# Tuning a nanobody against an integron gene cassette protein

The target is an integron gene cassette protein from Erythrobacter.

Target sequence: MADYLGKQLKSDEMIDLLETHALEVVYHFDHFHEGAPDEYRITDASAGFEMLLDESQKVRTVFCYVSAEGGISAIDPAIVGVPFLHSIAEVEATGRTMECEFSSKEGIEFLGRELSWAKLTFGARAWHYEFENAALRKVTLMEGWSAP

Starting nanobody, numbered sequentially along the chain: EVQLVESGGGLVEAGGSLRLSCVASGLTLSTWDLAWFRQVPGQEREFVSHIERKRGYTYYADSVKGRFTISRDNAKNAMYLQMNELKPDDTAVYYCAALDVYYPGGDWPIYDVFWGQGTQVTVSS

A model of the two together, with the target as the first chain:
């Protein structure tokens, strides 16, 4: 999955993915919003991932679901292309080994859930690990935007 | 210290209107996604409306679409919820929230959140 970051929708890799998995590209246009850049979404609910593409049809975000939720299955860790790290301490240690930037936050209360995250940043790319009740929930692979 | 302070709640008859305000201190709202949530005692906090920080897109729960309007005023470091055609089912404590999220698609990585203290809205029949 990580190897798809920055790929064009018309690239050989993306065409092969869409055809092999019988995936559809959904043009996301919300009729309640004006002036928004075009964005495109690819969802493989059975494989446990989603992709977001920017207005230039480049892959900028890959969501990898570690636990099944919202009708999307859990992803096989073997296809993600980055290590599944199960604590903030593991992400920090990995960041030291890889000599990349590390950041984290704990104690986020959101809708009755306790969330935390850890992020590794390598130039324009980032690996974001989200935890709920100390369990890895989702891994998000990002390019071109590491934080707001 | 970060504080979000809601105001503008109160008692109103069905069909009436209220405008909620949320003013921030210790936080620059222009760099945050902003949202309104509501809660009836004994129930989970329910999403009402959201406005994106950069693209300015607005989102509404189906139950409030066409009746409620979220807006922000970056110069006043404030956001607002205009509530029209109020119904008894709109009775709740309304909370403003500042969200540091990576948008897109509704399954955002949440980097941080700040909550207001809440303001009571009561809609009588």
């Amino acid at each position: 999955m990580a190897d798809y970051l920055g790929k064009q929708l018309k690239s050989d890799e993306m065409i092969d993915l869409l055809e092999t998995h019988a995936l559809e590209v959904v043009y996301h246009f919300d009729h309640f919003h004006e002036g928004a850049p075009d964005e495109y979404r690819i969802t493989d609910a059975s494989a446990g991932f989603e992709m977001l593409l920017d207005e230039s049809q480049k892959v900028r975000t890959v969501f990898c679901y570690v636990s099944a939720e919202g009708g999307i299955s859990a992803i096989d860790p073997a296809i993600v292309g980055v290590p599944f790290l199960h604590s903030i301490a593991e992400v920090e240690a990995t960041g030291r080994t890889m000599e990349c930037e590390f950041s984290s936050k704990e104690g986020i209360e959101f809708l009755g859930r306790e969330l935390s995250w850890a992020k590794l940043t390598f130039g324009a790319r980032a690996w974001h690990y989200e935890f709920e009740n100390a369990a890895l929930r989702k891994v998000t692979l990002m390019e071109g935007w590491s934080a707001p | 210290e970060v504080q979000l302070v809601e105001s503008g709640g109160g008692l109103v008859e069905a069909g009436g209107s209220l405008r909620l305000s949320c003013v921030a201190s210790g936080l620059t709202l222009s760099t945050w996604d902003l949202a309104w949530f509501r809660q009836v005692p004994g129930q989970e906090r329910e999403f009402v409306s959201h406005i994106e920080r950069k693209r300015g897109y607005t989102y509404y729960a189906d139950s409030v679409k066409g009746r409620f309007t979220i807006s922000r005023d970056n110069a006043k470091n404030a956001m607002y919820l205009q509530m029209n055609e109020l119904k008894p089912d709109d009775t709740a404590v309304y909370y403003c929230a500042a969200l540091d999220v990576y948008y897109p698609g509704g399954d955002w990585p949440i980097y941080d959140v700040f909550w207001g203290q809440g303001t009571q809205v009561t809609v009588s029949s």

All structures and outcomes described here are computed predictions, and none has been measured in an experiment.

## CDR3 and the target's strands

How does the starting design, our first baseline, respond to Y102F+G105Q+Y111R in CDR3? Predicted affinity falls, so the swaps are dropped. Binder Tyr102 hydrogen-bonds to target Thr61, which phenylalanine's side chain cannot do, while Gly105 has no lasting partner. Binder Tyr111 lies against target Trp117, Lys119 and His128, where the lysine might repel an arginine. The mutant cannot be placed reliably, so these explanations remain inferences.

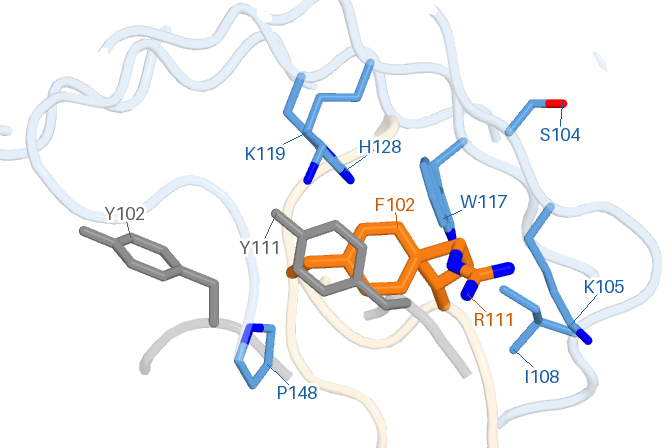
Y111R and Y102F overlaid on the baseline pose near target Trp117, Lys119 and His128, with old side chains gray, new ones orange and target residues blue. These views use one predicted model apiece and draw its polar contacts as dashes; a bond that most other predictions lack is treated as absent in the text.

What about V101A alone, in the same loop? Predicted affinity rises, and this mutant becomes the baseline. Neither valine nor alanine keeps a steady hold on the target, so contacts do not explain the gain. A smaller, unbranched side chain may let the loop settle more easily.

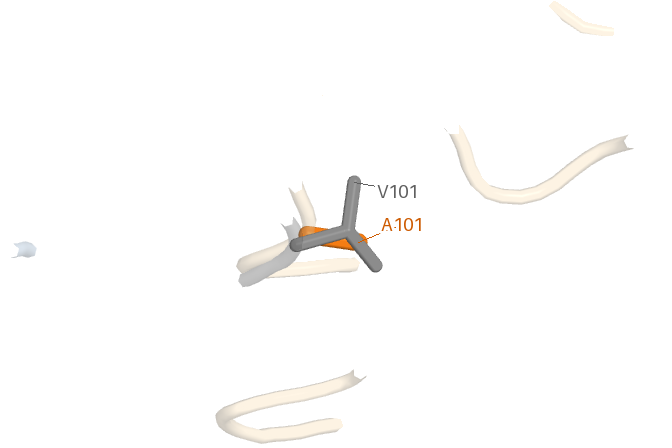
V101A, with no target residue near enough to draw.

## CDR2 and the flanks of CDR3

What follows from Y57S+V113I, one swap in CDR2 and one in CDR3? The pair is expected to reduce affinity sharply and is set aside. In the baseline, binder Tyr57 rests on target His33 and Ala36, and binder Val113 meets target Phe110. Serine gives up the ring's broad surface and isoleucine adds bulk. With the mutant's position uncertain, either could be responsible.

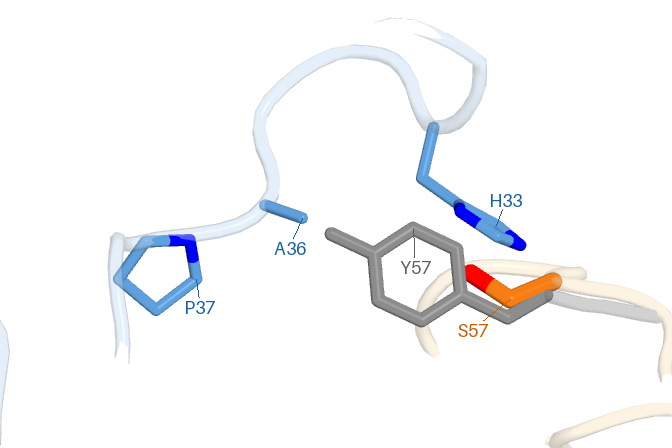
Y57S overlaid on the baseline pose beside target His33, Ala36 and Pro37.

How does CDR3 take L99Y+Y102K+D112N? The calculation strongly disfavors it, and the baseline stays. Binder Leu99 and Tyr102 originally lean on target Phe110 and Trp145, respectively, while binder Asp112 forms a salt bridge with target Lys105. No dependable complex emerges for the mutant. Crowding at 99, a new charge at 102 and a lost charge at 112 are all plausible costs.

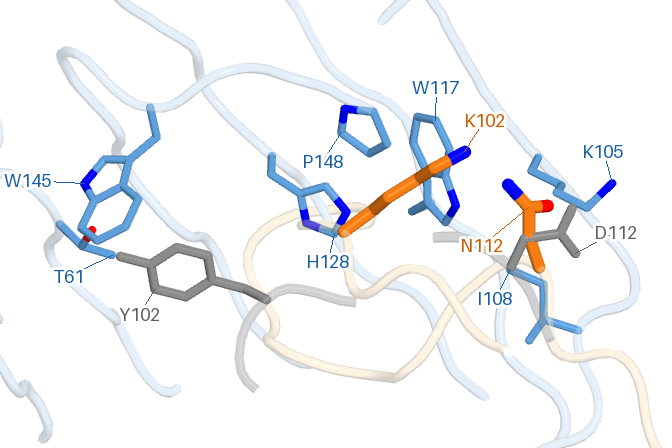
Y102K and D112N overlaid on the baseline pose, with target Thr61, Lys105 and Trp145.

Where does R55Y+D107Y+D112Q, which neutralizes charges in both loops, leave the design? Predicted affinity falls, and nothing is kept. The swaps remove the charges behind the salt bridges from binder Arg55 to target Glu39 and from binder Asp112 to target Lys105. That may account for the decline, though the mutant's placement is unresolved, as is the fate of the backbone hydrogen bond between binder position 107 and target Lys138.

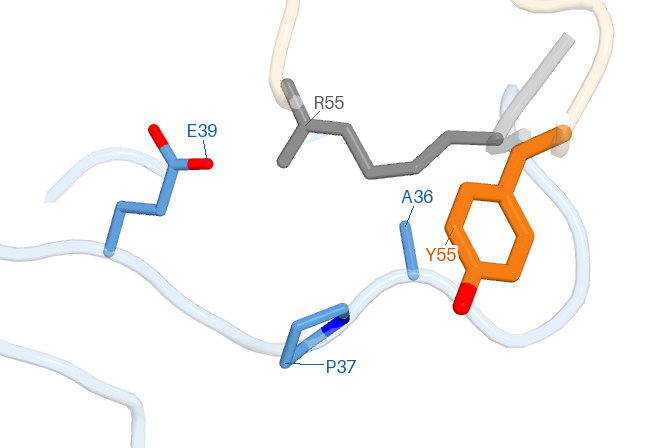
R55Y overlaid on the baseline pose near target Ala36, Pro37 and Glu39.

## Along the body of CDR3

What happens with D107T+P109I in the middle of CDR3? Predicted affinity rises greatly, making this the baseline. Binder Thr107 and Ile109 both reach target Phe63, and Ile109 retains the proline's contacts with target His128 and Thr140, though not Met142. Binder Tyr57 also picks up target Gly35.

The backbone hydrogen bond to target Lys138 and the salt bridge to target Glu39 disappear. Covering a hydrophobic ring seems to outweigh those polar losses, but neither swap can be credited alone.

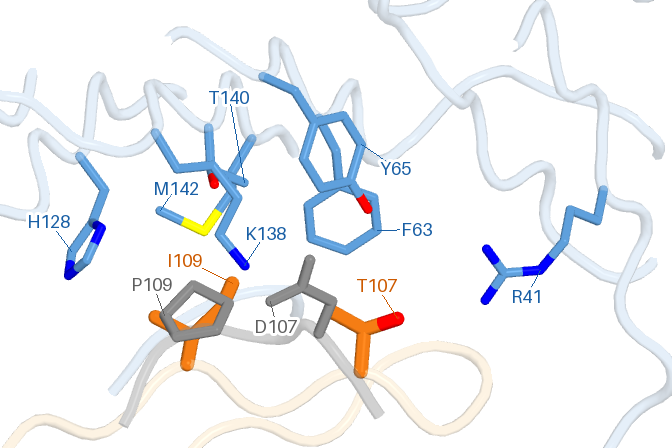
P109I and D107T among target Phe63, His128, Lys138 and Thr140.

Does lengthening a CDR3 acid with D100E make a difference? Predicted affinity is essentially unchanged, so Asp100 stays. Either acid only grazes target Pro148, which probably leaves the extra methylene little to do. A hydrogen bond appears between binder Tyr102 and target Thr61 without a net benefit.

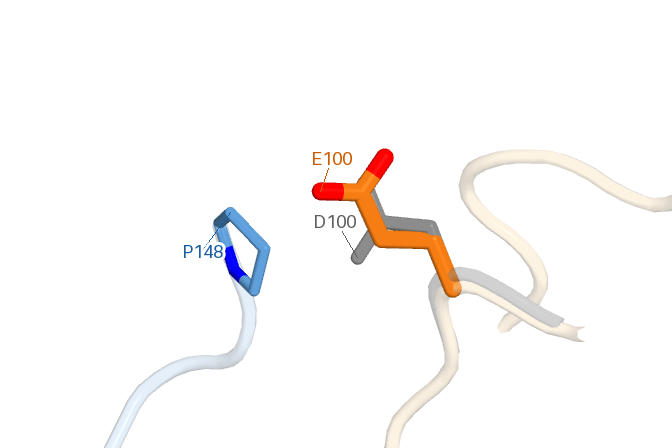
D100E beside target Pro148.

How does Y103R+I110V+Y111F fare, again within CDR3? It is expected to enhance affinity, and all three swaps join the baseline. Binder Val110 still meets target Phe110. Binder Phe111 loses target Pro148 but preserves the backbone hydrogen bond to Trp117 and the fit against Trp117, Lys119 and His128, suggesting that the hydroxyl is dispensable.

Binder position 103 has no consistent partner before or after. Elsewhere, binder Arg55 gains contact with target Pro37, and binder Leu99 with target Phe110. The interface may have settled more snugly, but no single cause stands out.

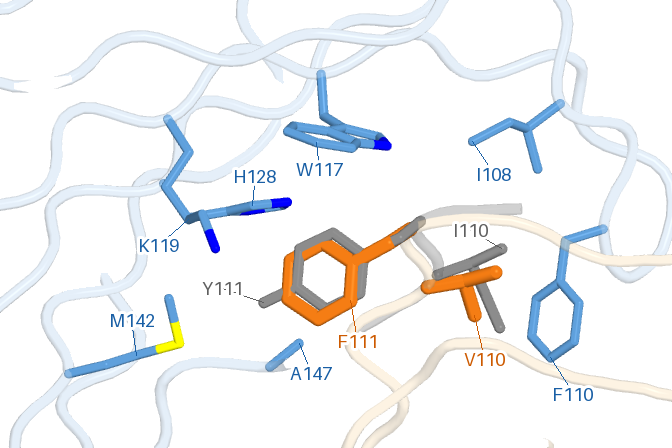
Y111F and I110V with target Phe110, Trp117, Lys119 and His128.

## The target's His33 loop and nearby strands

What does Y57S+D100G+D112N do across CDR2 and CDR3? Predicted affinity falls steeply, and the mutant is discarded. Binder Tyr57 now hydrogen-bonds to the backbone of target Gly35 and lies along Gly35 to Pro37, a reach serine probably cannot match. Asparagine gives up the salt bridge to target Lys105, and glycine may loosen CDR3 at a position lacking steady contacts. No trustworthy arrangement emerges to help separate these effects.

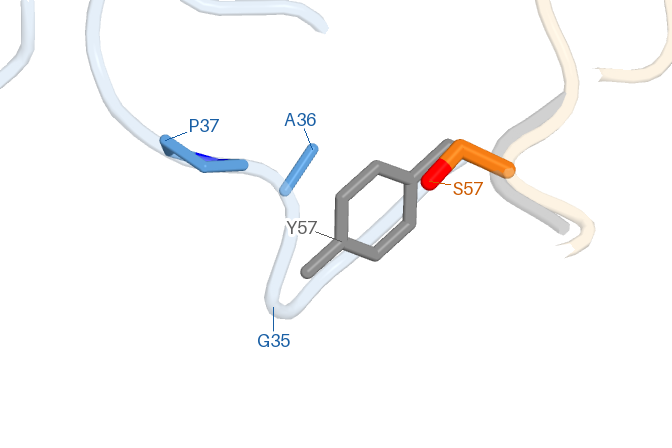
Y57S overlaid on the baseline pose along target Gly35, Ala36 and Pro37.

And R53N+G105I+V110A, spread over the same loops? This mutant is heavily disfavored by the calculation and is not kept. In the baseline, binder Arg53 only brushes target Ala147 and Pro148, the backbone of binder Gly105 hydrogen-bonds to target Glu39 and Arg41, and binder Val110 touches target Phe110. Isoleucine might strain that backbone and alanine might leave a gap, although the mutant's geometry is too uncertain to tell.

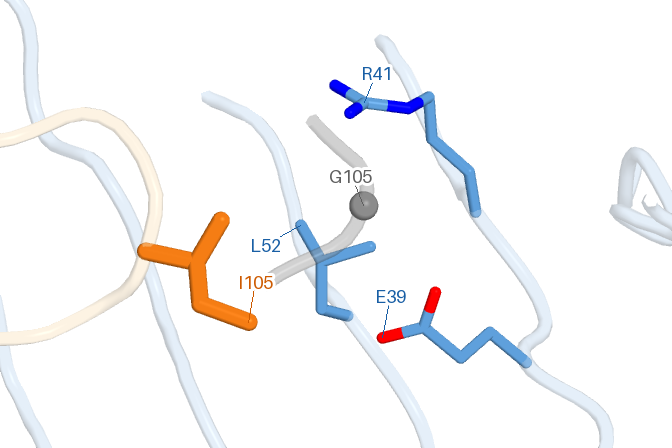
G105I overlaid on the baseline pose near target Glu39, Arg41 and Leu52.

What comes of replacing two CDR2 tyrosines through Y57R+Y59G? A large loss of affinity is predicted, so both tyrosines remain. Binder Arg57 touches target His33 and Ala36 but lacks the tyrosine's hydrogen bond to Gly35. Binder Gly59 trades ring contact with target His33 for a backbone hydrogen bond with Phe32.

Binder Glu52 and Arg103 gain contacts on this loop, but binder Arg45, Arg55 and Lys65 lose target Leu111, Pro37 and the Asp30 salt bridge, respectively. The new contacts appear to be poor compensation.

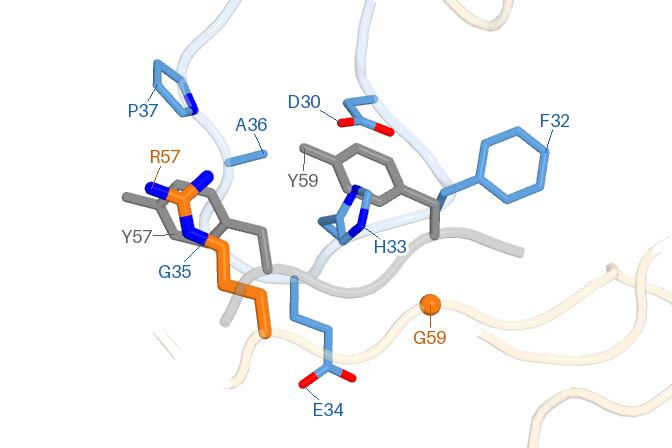
Y57R and Y59G beside the target loop carrying Phe32, His33, Gly35 and Ala36.

How does the single CDR3 swap G105E turn out? It is expected to reduce affinity, and Gly105 is retained. Glutamate keeps the backbone hydrogen bonds to target Glu39 and Arg41 and adds contact with His28, Glu39 and Leu52. It also brings its negative charge close to that of Glu39. Repulsion, or the loss of glycine's backbone freedom, probably costs more than the added surface returns.

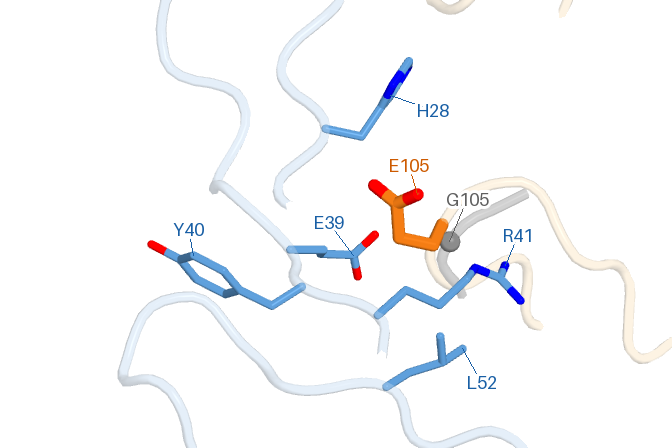
G105E among target His28, Glu39, Arg41 and Leu52.

## The target's aromatic surfaces

What is the effect of F111G+D112Q, late in CDR3? Predicted affinity falls a long way, leaving the baseline in place. Glycine removes the binder ring that lies against target Trp117, Lys119 and His128, and glutamine cannot form the salt bridge with target Lys105. Losing these neighboring supports together may be why the mutant finds no convincing position.

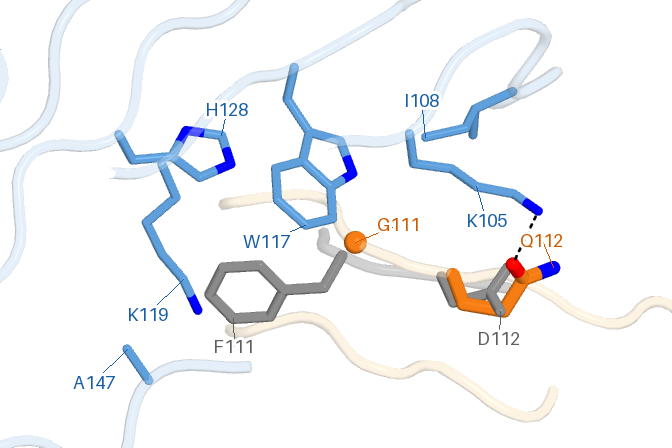
F111G and D112Q with target Lys105, Trp117, Lys119 and His128.

What if each loop receives a phenylalanine, as in Y57F+V110F? The calculation disfavors this by a wide margin, and neither swap is adopted. Binder position 57 loses the hydroxyl that can bond to target Gly35. At binder position 110, a large ring replaces the compact valine beside the target's own Phe110 and may crowd it. Without a reliable model of this complex, either cost could dominate.

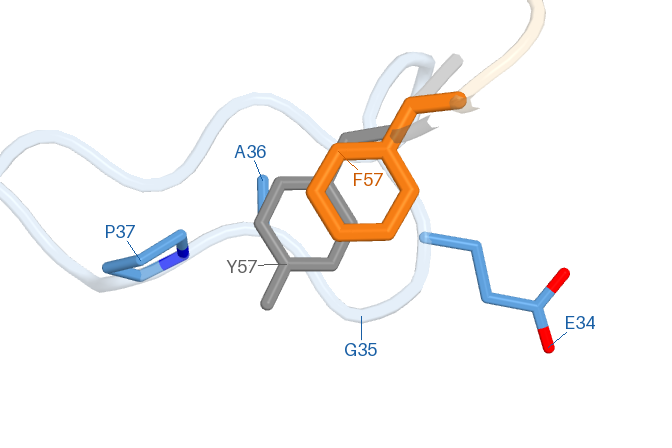
Y57F near target Gly35, Ala36 and Pro37.

How does T58K+V110I, in CDR2 and CDR3, compare? Predicted affinity holds about level, so the baseline stands. Binder position 58 stays peripheral, skimming target Glu34 instead of Phe32 and His33. Isoleucine meets target Phe110 as valine does, suggesting that either branched side chain suits the site. The links from binder Lys65 to target Asp30 and from binder Leu99 to target Phe110 lapse with no evident net cost.

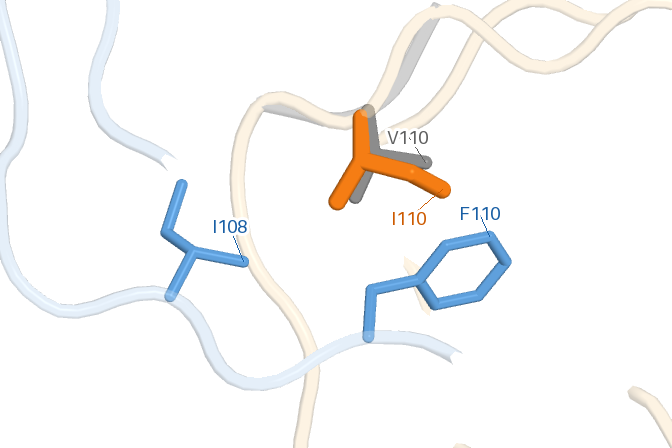
V110I beside target Ile108 and Phe110.

What does L99G do at the start of CDR3? It is expected to reduce affinity severely, and leucine stays. Binder Leu99 lies against target Phe110, whereas glycine has no side chain to offer, and the mutant cannot be positioned with confidence. Since the previous mutant loses this contact without an overall penalty, leucine may also support the shape of the loop.

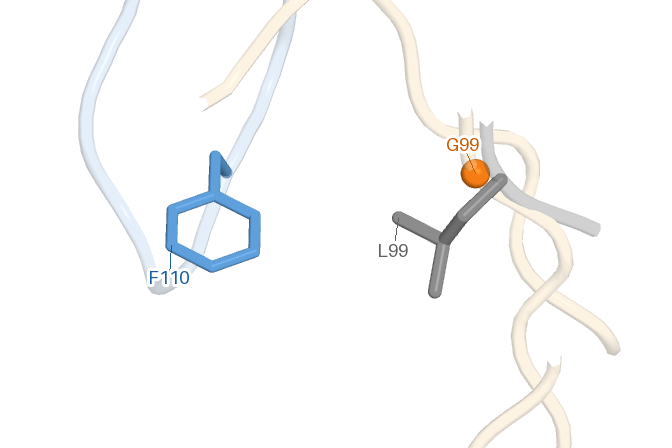
L99G beside target Phe110.

Which way does Y59L+T107E, with a swap in each loop, move the design? Predicted affinity falls, and the pair is left behind. Binder Leu59 still touches target His33 and adds Phe32, while binder Glu107 still reaches target Phe63, though a charged group probably suits that ring less well than threonine. Binder Asp100 gains target Pro148, but binder Arg45 loses target Leu111 and the salt bridge to target Asp30 breaks, which may also contribute.

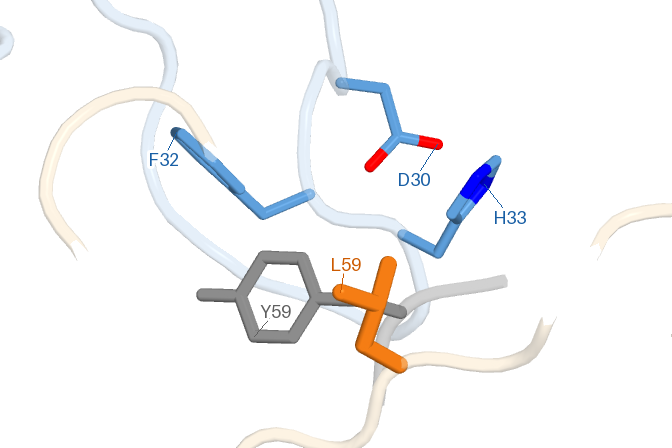
Y59L near target Asp30, Phe32 and His33.

How does the interface respond to W108G+V110L in CDR3? The mutant is strongly disfavored by the calculation and is not carried forward. Binder position 108 exchanges tryptophan's contact with target Phe110 for a backbone hydrogen bond to Lys138, and binder Leu110 reaches target Ile108 as well as Phe110.

The nanobody shifts: its Tyr102 gains target Thr61, but its Pro104, Arg55 and Lys65 part from target Phe63, Pro37 and Asp30, respectively. Tryptophan may brace the loop, although leucine's different shape could also drive the movement.

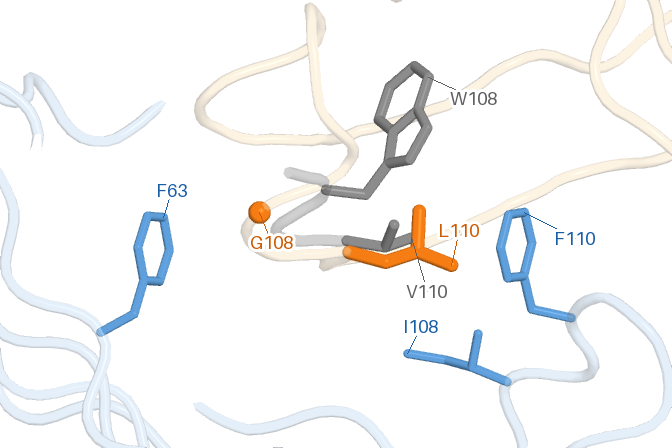
V110L and W108G with target Phe63, Ile108 and Phe110.

## The interface as a whole

The best design carries V101A+Y103R+D107T+P109I+I110V+Y111F. Its predicted affinity is far above that of the start, and its interface is modelled with confidence.

Final sequence: EVQLVESGGGLVEAGGSLRLSCVASGLTLSTWDLAWFRQVPGQEREFVSHIERKRGYTYYADSVKGRFTISRDNAKNAMYLQMNELKPDDTAVYYCAALDAYRPGGTWIVFDVFWGQGTQVTVSS

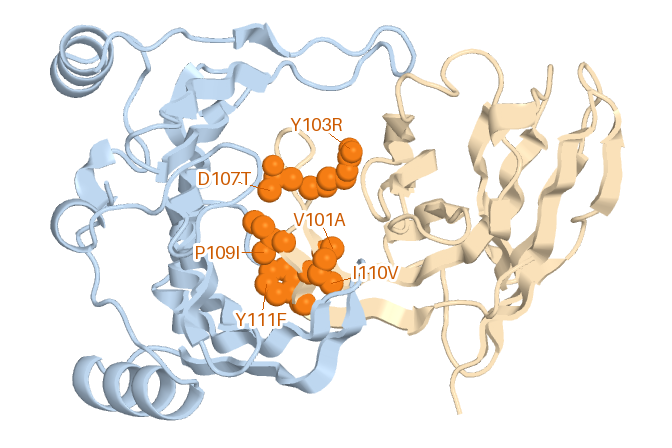
The final complex, with the target pale blue, the binder pale orange and side chains that differ from the start as orange spheres.

The predictions favor a binder that covers the target's aromatic residues with well-fitted, mostly nonpolar side chains. Around target Phe110, that means binder Leu99, Trp108 and valine or isoleucine at 110, supported by framework Phe37 and Trp115. Over target Phe63, it means binder Pro104 and the Thr107 and Ile109 pair. Binder rings at 102 and 111 meet target Trp145 and Trp117, respectively.

The favored polar features are binder Tyr57 bonding to target Gly35, with binder Tyr59 beside target His33, a glycine at binder position 105 presenting its backbone to target Glu39 and Arg41, and binder Asp112 opposite target Lys105. Away from direct contact, alanine is preferred to valine at binder position 101.

The predictions argue most directly against glycine at binder position 99 and glutamate at 105. On the less specific evidence of combined swaps, they also discourage replacing the binder's Tyr57, neutralizing Asp112, stripping the rings from 59, 108 or 111, and straying from valine or isoleucine at 110.